Biochemist: An arginine on a target loop meets several of this nanobody's binding loops. The target is large ribosomal subunit protein bL17 from Dictyoglomus thermophilum: MRHRKAYRKLSKPTPQRKALLKALLISLFKHGKIVTTLPRAKEVTRIAEKLLTIAKEDSVHHRRLVYAWLQDRELVRKVFVDIAPKYKDRNGGYTRILKLGMRRGDAAEQAVIELV

The starting nanobody is: EVQLVESGGGVVQPGGSLRLSCAASGFTSDNYISYWYRQAAGIERELIASIMRKGKTSYVKSVKGRFTISRDNSENTMYLQMNSLRAEDTGLYYCAKLVYLGDDDDDIIVNVEFYWGQGTLVTVSS

Structure prediction before any mutation:
Amino acid sequence: MRHRKAYRKLSKPTPQRKALLKALLISLFKHGKIVTTLPRAKEVTRIAEKLLTIAKEDSVHHRRLVYAWLQDRELVRKVFVDIAPKYKDRNGGYTRILKLGMRRGDAAEQAVIELV
Amino acid sequence: EVQLVESGGGVVQPGGSLRLSCAASGFTSDNYISYWYRQAAGIERELIASIMRKGKTSYVKSVKGRFTISRDNSENTMYLQMNSLRAEDTGLYYCAKLVYLGDDDDDIIVNVEFYWGQGTLVTVSS
């Protein structure tokens, strides 16, 4: 129990961080716009941009790579069919972070992530 | 039918003051945060100040101590008092509001809407 309190102050363990990143990616692609902390937003956007680059070419192999993160076949279809084609003429810059400051006085800085 | 309308921009000398206003209408949600952003020519729009629903404020370093964000809850109006203005404060000033549903997911907020005003121009020049 004491170790978990210290983890929350410093960082989450790798399995918990990966689960959180998966949830953030799922929410981002489902909603197009989400709010989370700025450090998480920066990490999530790096992964989201890689997934969108992969999704520019639709193949079974690429769908499996994206599925590993999203774990939802309909969301993967949405990424390949509806989202990624919008970026075919662009190399990077598929996401935008807007800094929001503190949502609560004792919380980390917040940010909006949105698909451009 | 949500609207944000800025006013109070203008031309002012360095060292001077301006007070910007942002009138909000059409909002019914209790879950919101209000902001001032600015955009200088050729630069991305940047956050300068925020005020939370319960009144806590935050500022970026470049304006802290010179600018004050405030709100009149009974009038749905937000203000930015800008003192000791500098040439680098010149730009288009936007009020903005984040509106969201749900408050039981600390890590992720979804169903967000972010509203912008049209902007009001502030020019600081001799």

How do they fit together?

Structural biologist: The structures are models, so every effect on binding that follows from them is a prediction rather than a measurement. That arginine, target Arg103, meets binder Ile33 in CDR1, Met52 in CDR2, and Asp106 and Ile109 in CDR3. CDR3 also pairs with the target strand at Val35, while framework residues cover target Leu98 and Leu100. This design is our reference until a variant outranks it.

Biochemist: What does the substitution Asp107Leu do in CDR3?

Structural biologist: It ranks worse. The aspartate forms salt bridges with target Lys12 and Arg40, touches Leu20 and has a backbone hydrogen bond to Thr36. The variant cannot be placed reliably, but losing the negative charge is a plausible cause.

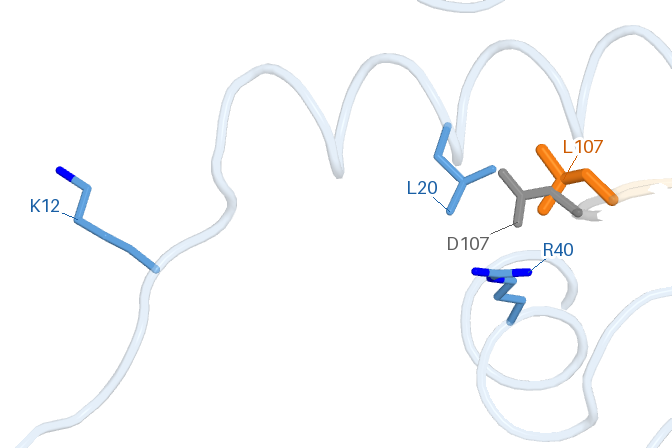
Asp107Leu near target Lys12, Leu20 and Arg40, with the old side chain gray, the new one orange and target residues blue. These views use one predicted model apiece and draw its polar contacts as dashes; a bond that most other predictions lack is treated as absent in the text.

Biochemist: And Met52Tyr with Val110Asn?

Structural biologist: The pair comes out behind in the prediction. Met52 lies against target Arg103 and Arg104, and Val110 in CDR3 against target His31. The new contacts are uncertain, and either substitution could be responsible.

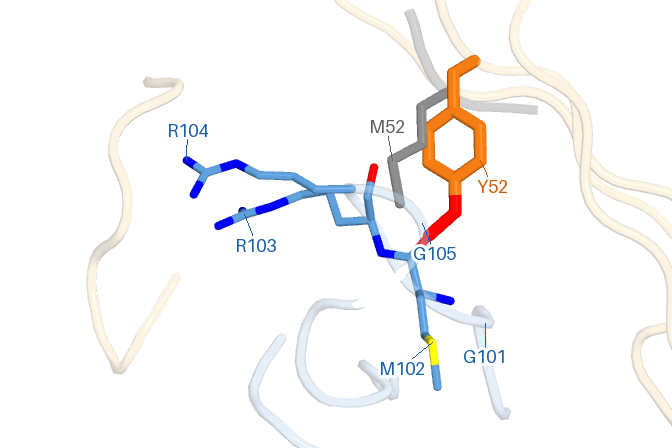
Met52Tyr beside the target stretch from Gly101 to Gly105.

Biochemist: What about Val112Asp in CDR3?

Structural biologist: It is predicted to be harmful. Binder Val112 rests on target Lys33 and Val35. No dependable pose emerges, but burying a charge against Val35 may cost more than the nearby lysine can repay.

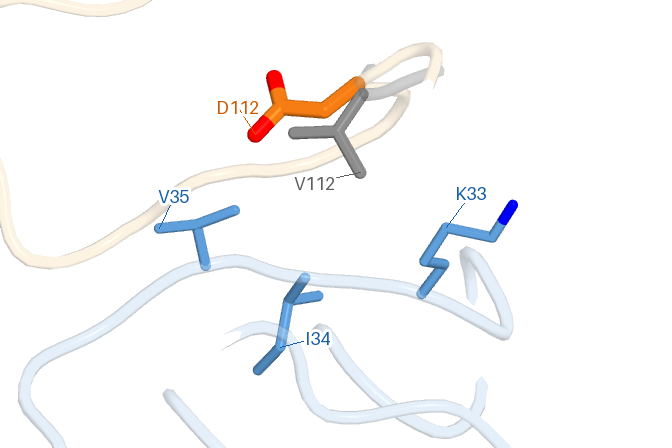
Val112Asp overlaid on the reference pose, near target Lys33, Ile34 and Val35.

Biochemist: Further along that loop, Phe114Asn?

Structural biologist: That ranks worse. The ring covers target Leu98 and Leu100, a hydrophobic patch that a small polar amide would presumably shield poorly, though the variant's placement is unresolved.

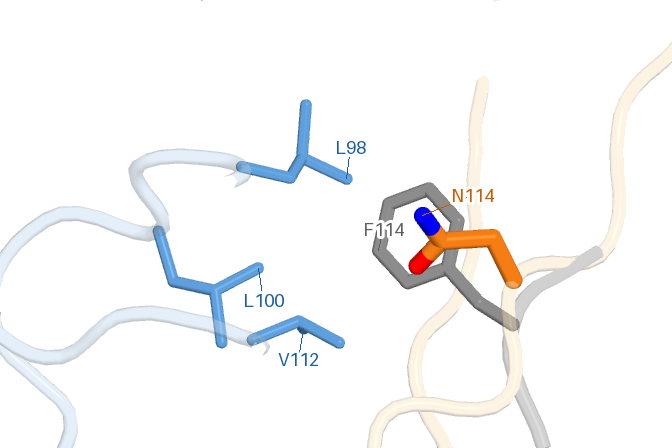
Phe114Asn overlaid on the reference pose, near target Leu98, Leu100 and Val112.

Biochemist: How does Asn111Leu fare?

Structural biologist: It falls behind in the prediction. This CDR3 asparagine only grazes target His31, and the variant has no trustworthy pose, so the contacts don't explain the loss.

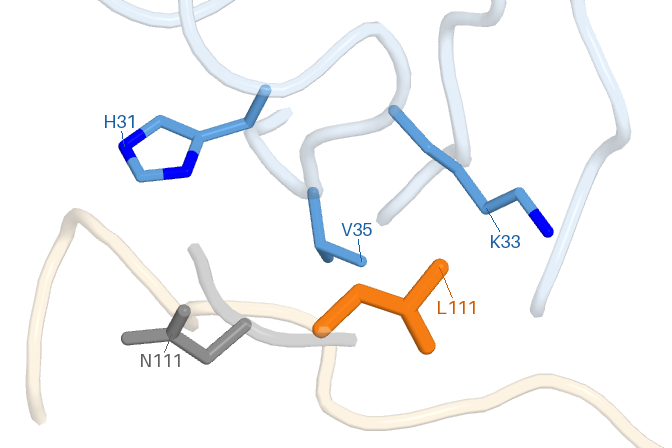
Asn111Leu overlaid on the reference pose, near target His31, Lys33 and Val35.

Biochemist: In CDR2, what of Lys54Ser with Lys56Arg?

Structural biologist: Together they rank better, and both enter the reference. Position 54 has no lasting target contact either way. Lys56 brushes target Gly105, and the arginine brushes Arg104 as well. Such light contacts hardly explain the gain, and neither substitution can be credited alone.

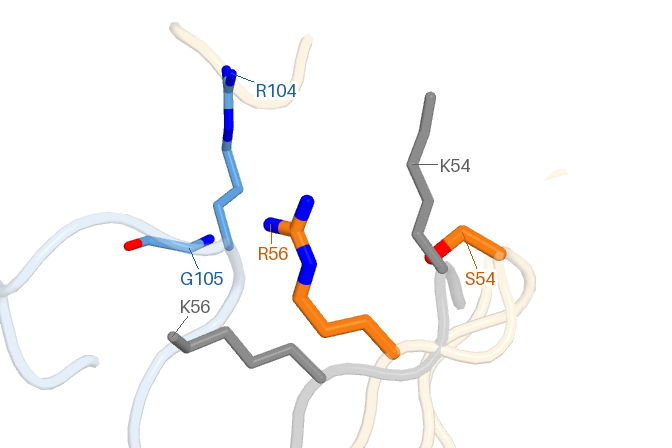
Lys54Ser and Lys56Arg with target Arg104 and Gly105.

Biochemist: And reversing a CDR3 charge, with Asp105Arg?

Structural biologist: It is predicted to be harmless but no help, so the reference stays. The aspartate has no steady partner and the arginine only skims target Arg104, suggesting a peripheral position.

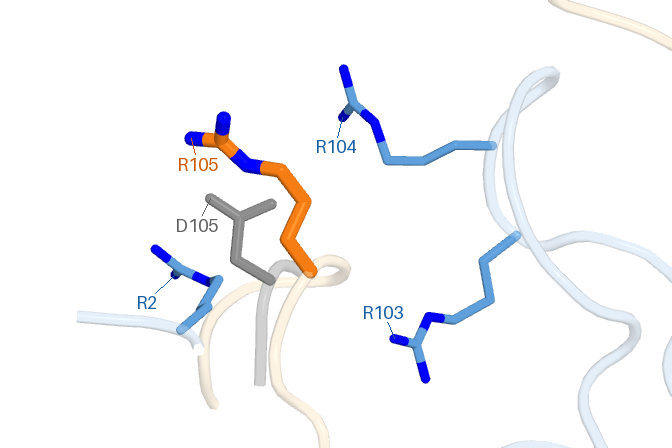
Asp105Arg with target Arg2, Arg103 and Arg104.

Biochemist: What about Asp104Ile plus Asn111Trp?

Structural biologist: That variant ranks far worse. In the reference CDR3, Asp104 makes no persistent target contact and Asn111 scarcely reaches target His31. With the new pose uncertain, the contacts offer no explanation.

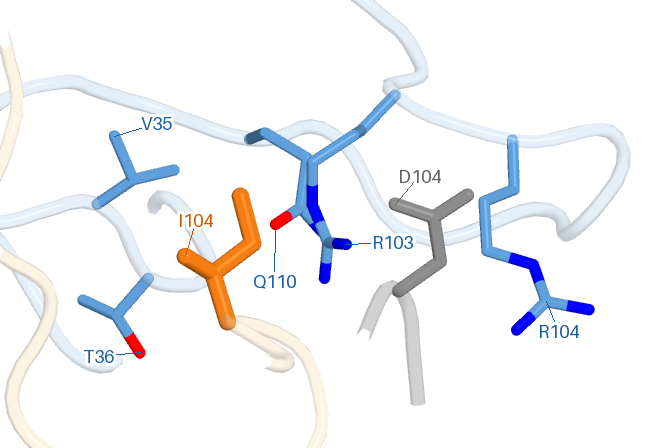
Asp104Ile overlaid on the reference pose, with target Val35, Thr36, Arg103, Arg104 and Gln110.

Biochemist: And Asn111Phe on its own?

Structural biologist: It is predicted to be very harmful, and leaves no reliable pose. The asparagine's contact with target His31 is slight, yet every variant with a larger hydrophobic residue here loses. Perhaps the asparagine supports the shape of CDR3.

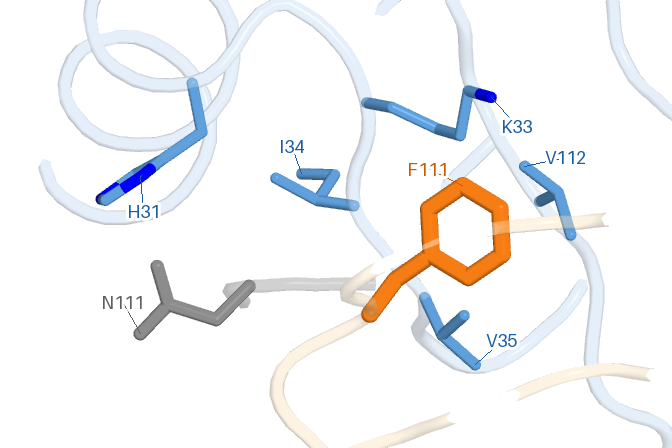
Asn111Phe overlaid on the reference pose, near target His31, Lys33, Ile34 and Val35.

Biochemist: How about Asp107His with Phe114Trp?

Structural biologist: They come out far behind in the prediction. Asp107 has its salt bridge to target Arg40 and backbone bond to Thr36, while Phe114 covers target Leu98 and Leu100. Histidine lacks the negative charge and tryptophan may be too bulky, but the pose is doubtful and their effects can't be separated.

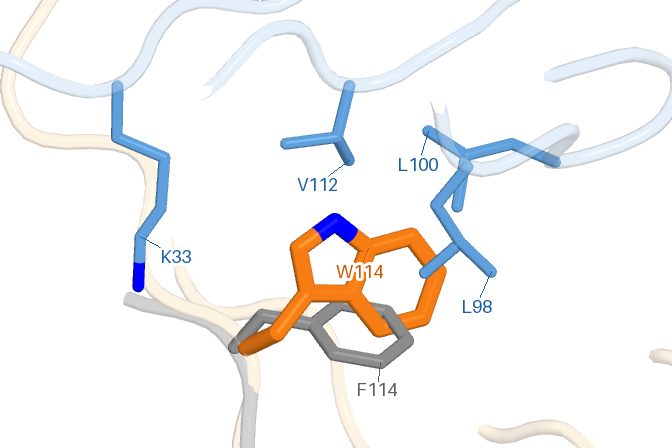
Phe114Trp overlaid on the reference pose, near target Lys33, Leu98, Leu100 and Val112.

Biochemist: What does Ile33Asp do in CDR1?

Structural biologist: It is predicted to be helpful and joins the reference. Isoleucine leans on target Arg103, whereas aspartate keeps no steady contact, so direct contacts don't account for the gain. A negative charge may suit the arginine-rich target loop from a distance.

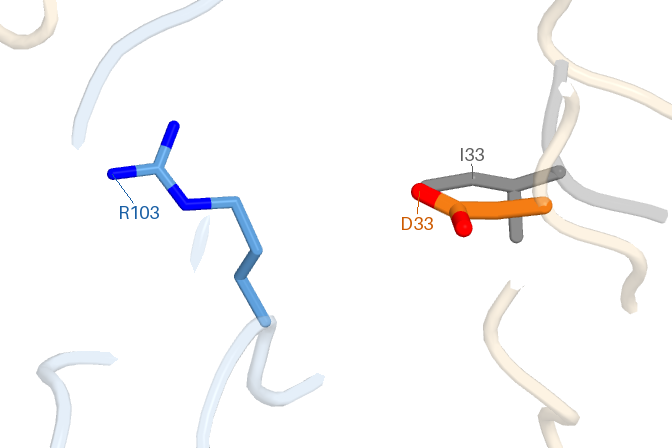
Ile33Asp with target Arg103.

Biochemist: And Arg56Leu in CDR2?

Structural biologist: It ranks about level, so Arg56 stays. Both side chains lie against target Arg104, and binder Met52 and Tyr100 pick up contact with target Arg103, to no net benefit. The positive charge at 56 seems dispensable.

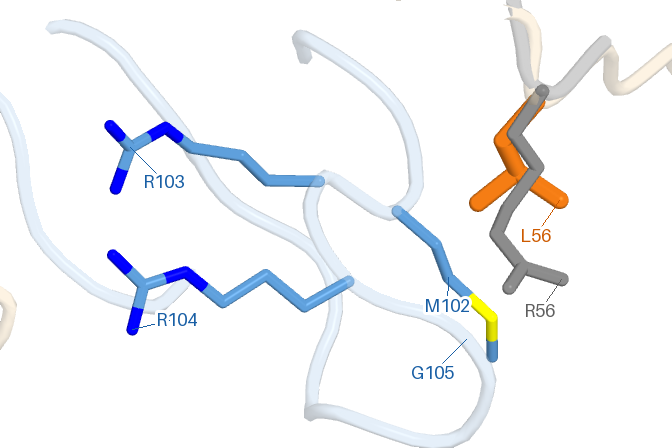
Arg56Leu with the old binder overlaid on the new pose, beside target Met102 to Gly105.

Biochemist: What happens with Ile109Met and Val112Leu in CDR3?

Structural biologist: The variant ranks far worse. Both original residues press against target Val35, and Ile109 also hydrogen-bonds to it backbone to backbone. Losing beta-branched side chains, which favor extended strands, might disturb that pairing, but the new geometry is uncertain and neither substitution is isolated.

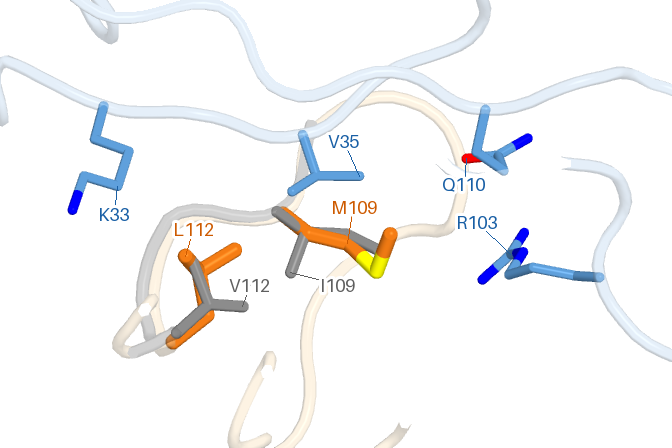
Ile109Met and Val112Leu with target Lys33, Val35, Arg103 and Gln110.

Biochemist: And Val112Phe?

Structural biologist: It comes out far ahead in the prediction and becomes the reference. The valine by now contacts only target Val35, while the ring spans target Lys33, Ile34, Val35 and the target's own Val112. It probably fills a hydrophobic surface that valine leaves partly open. Binder Tyr100 also gains target Arg103, while binder Leu98, Ile108 and Val110 lose target Val35, Leu20 and Ile34, respectively.

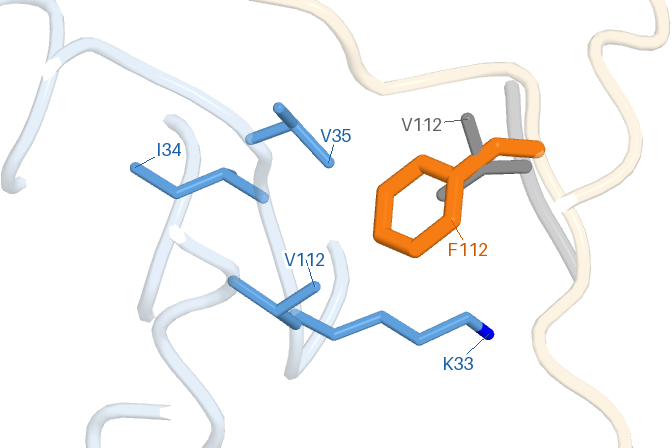
Binder Val112Phe with target Lys33, Ile34, Val35 and Val112.

Biochemist: What about Tyr100Glu, also in CDR3?

Structural biologist: It is predicted to be strongly harmful. The tyrosine lies against target Arg103. Glutamate could in principle pair with arginine, but no convincing pose results. The ring may matter for packing or for supporting the loop.

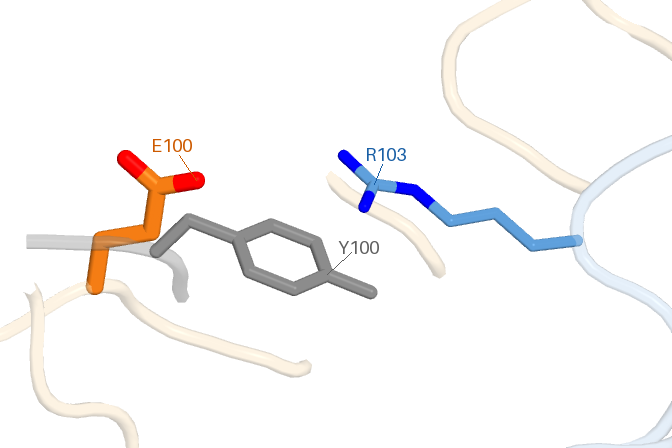
Tyr100Glu overlaid on the reference pose, with target Arg103.

Biochemist: How do Met52Trp and Arg56Tyr fare in CDR2?

Structural biologist: They rank better, and both are carried forward. In the outgoing reference, both positions only skim the target loop. Trp52 now spreads over target Leu100, Gly101, Met102, Arg103 and Gln110, hydrogen-bonding to the Met102 backbone. Tyr56 lines target Arg103, Arg104 and Gly105, bonding to the Gly105 backbone.

Binder Ser50 and Ser58 gain hydrogen bonds to the backbone of target Leu100 and Met102, respectively, although Tyr100 loses target Arg103. Broad rings with polar groups seem to suit this exposed backbone, but the credit belongs to the pair.

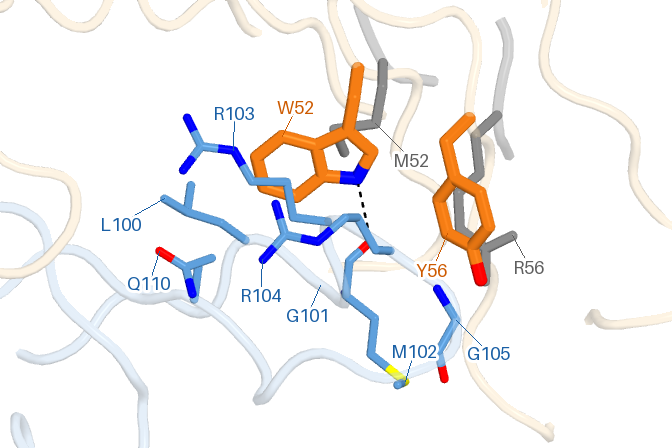
Met52Trp and Arg56Tyr with target Leu100 to Gly105 and Gln110.

Biochemist: And nearby, Ser58Thr?

Structural biologist: The ranking is essentially unchanged, so serine stays. Threonine still touches target Met102 but loses the hydrogen bond to its backbone, and binder Glu113 loses its salt bridge to target Lys33. Neither interaction appears decisive.

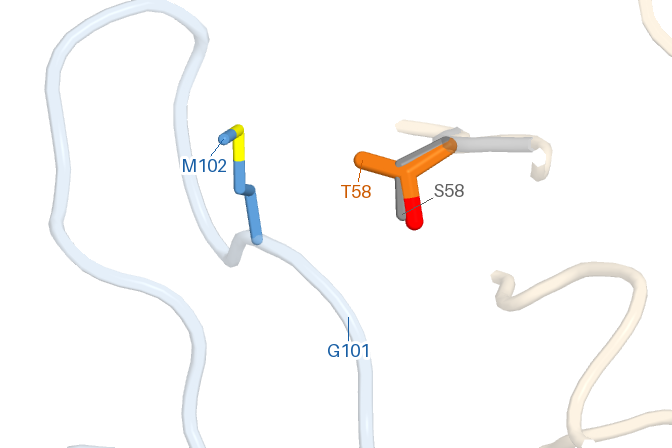
Ser58Thr beside target Gly101 and Met102.

Biochemist: What of Tyr35Met in CDR1 with Tyr56Asn?

Structural biologist: The pair is predicted to be harmless, without displacing the reference. Methionine keeps the tyrosine's contact with target Leu100, though binder Phe114 loses its own. Asn56 trades the ring's packing and its bond to target Gly105 for a hydrogen bond to the Arg103 backbone, which may compensate.

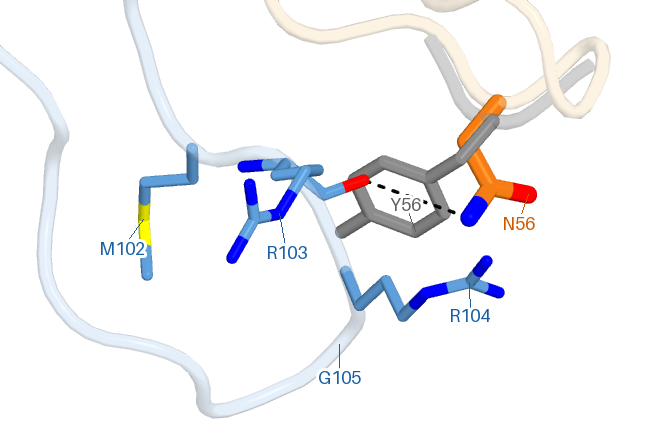
Tyr56Asn beside target Met102, Arg103, Arg104 and Gly105.

Biochemist: Which design is best overall?

Structural biologist: The one carrying Ile33Asp, Met52Trp, Lys54Ser, Lys56Tyr and Val112Phe relative to the start. It ranks far better than the starting nanobody, with a confidently predicted interface: EVQLVESGGGVVQPGGSLRLSCAASGFTSDNYDSYWYRQAAGIERELIASIWRSGYTSYVKSVKGRFTISRDNSENTMYLQMNSLRAEDTGLYYCAKLVYLGDDDDDIIVNFEFYWGQGTLVTVSS

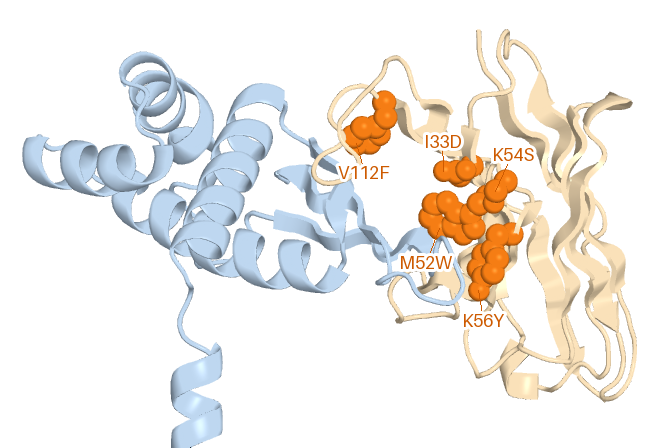
The final complex, with the target pale blue, the binder pale orange and side chains that differ from the start as orange spheres.

Biochemist: So what does this target want from a binder?

Structural biologist: The predictions favor a CDR3 that pairs with target Val35 through Ile109, offers Asp107 to target Arg40, and lays phenylalanines at 112 and 114 over the hydrophobic strand surfaces, with framework Tyr37, Leu47 and Trp116 alongside. For the target's Arg103 loop, they favor Trp52 together with Tyr56, combining broad packing with hydrogen bonds to the backbone, and aspartate over isoleucine at binder position 33. Binder positions 35, 56, 58 and 105 tolerate some variation.

They disfavor leucine at binder position 107, aspartate at 112, asparagine at 114, glutamate at 100 and large hydrophobic replacements for Asn111, even though that residue hardly meets the target.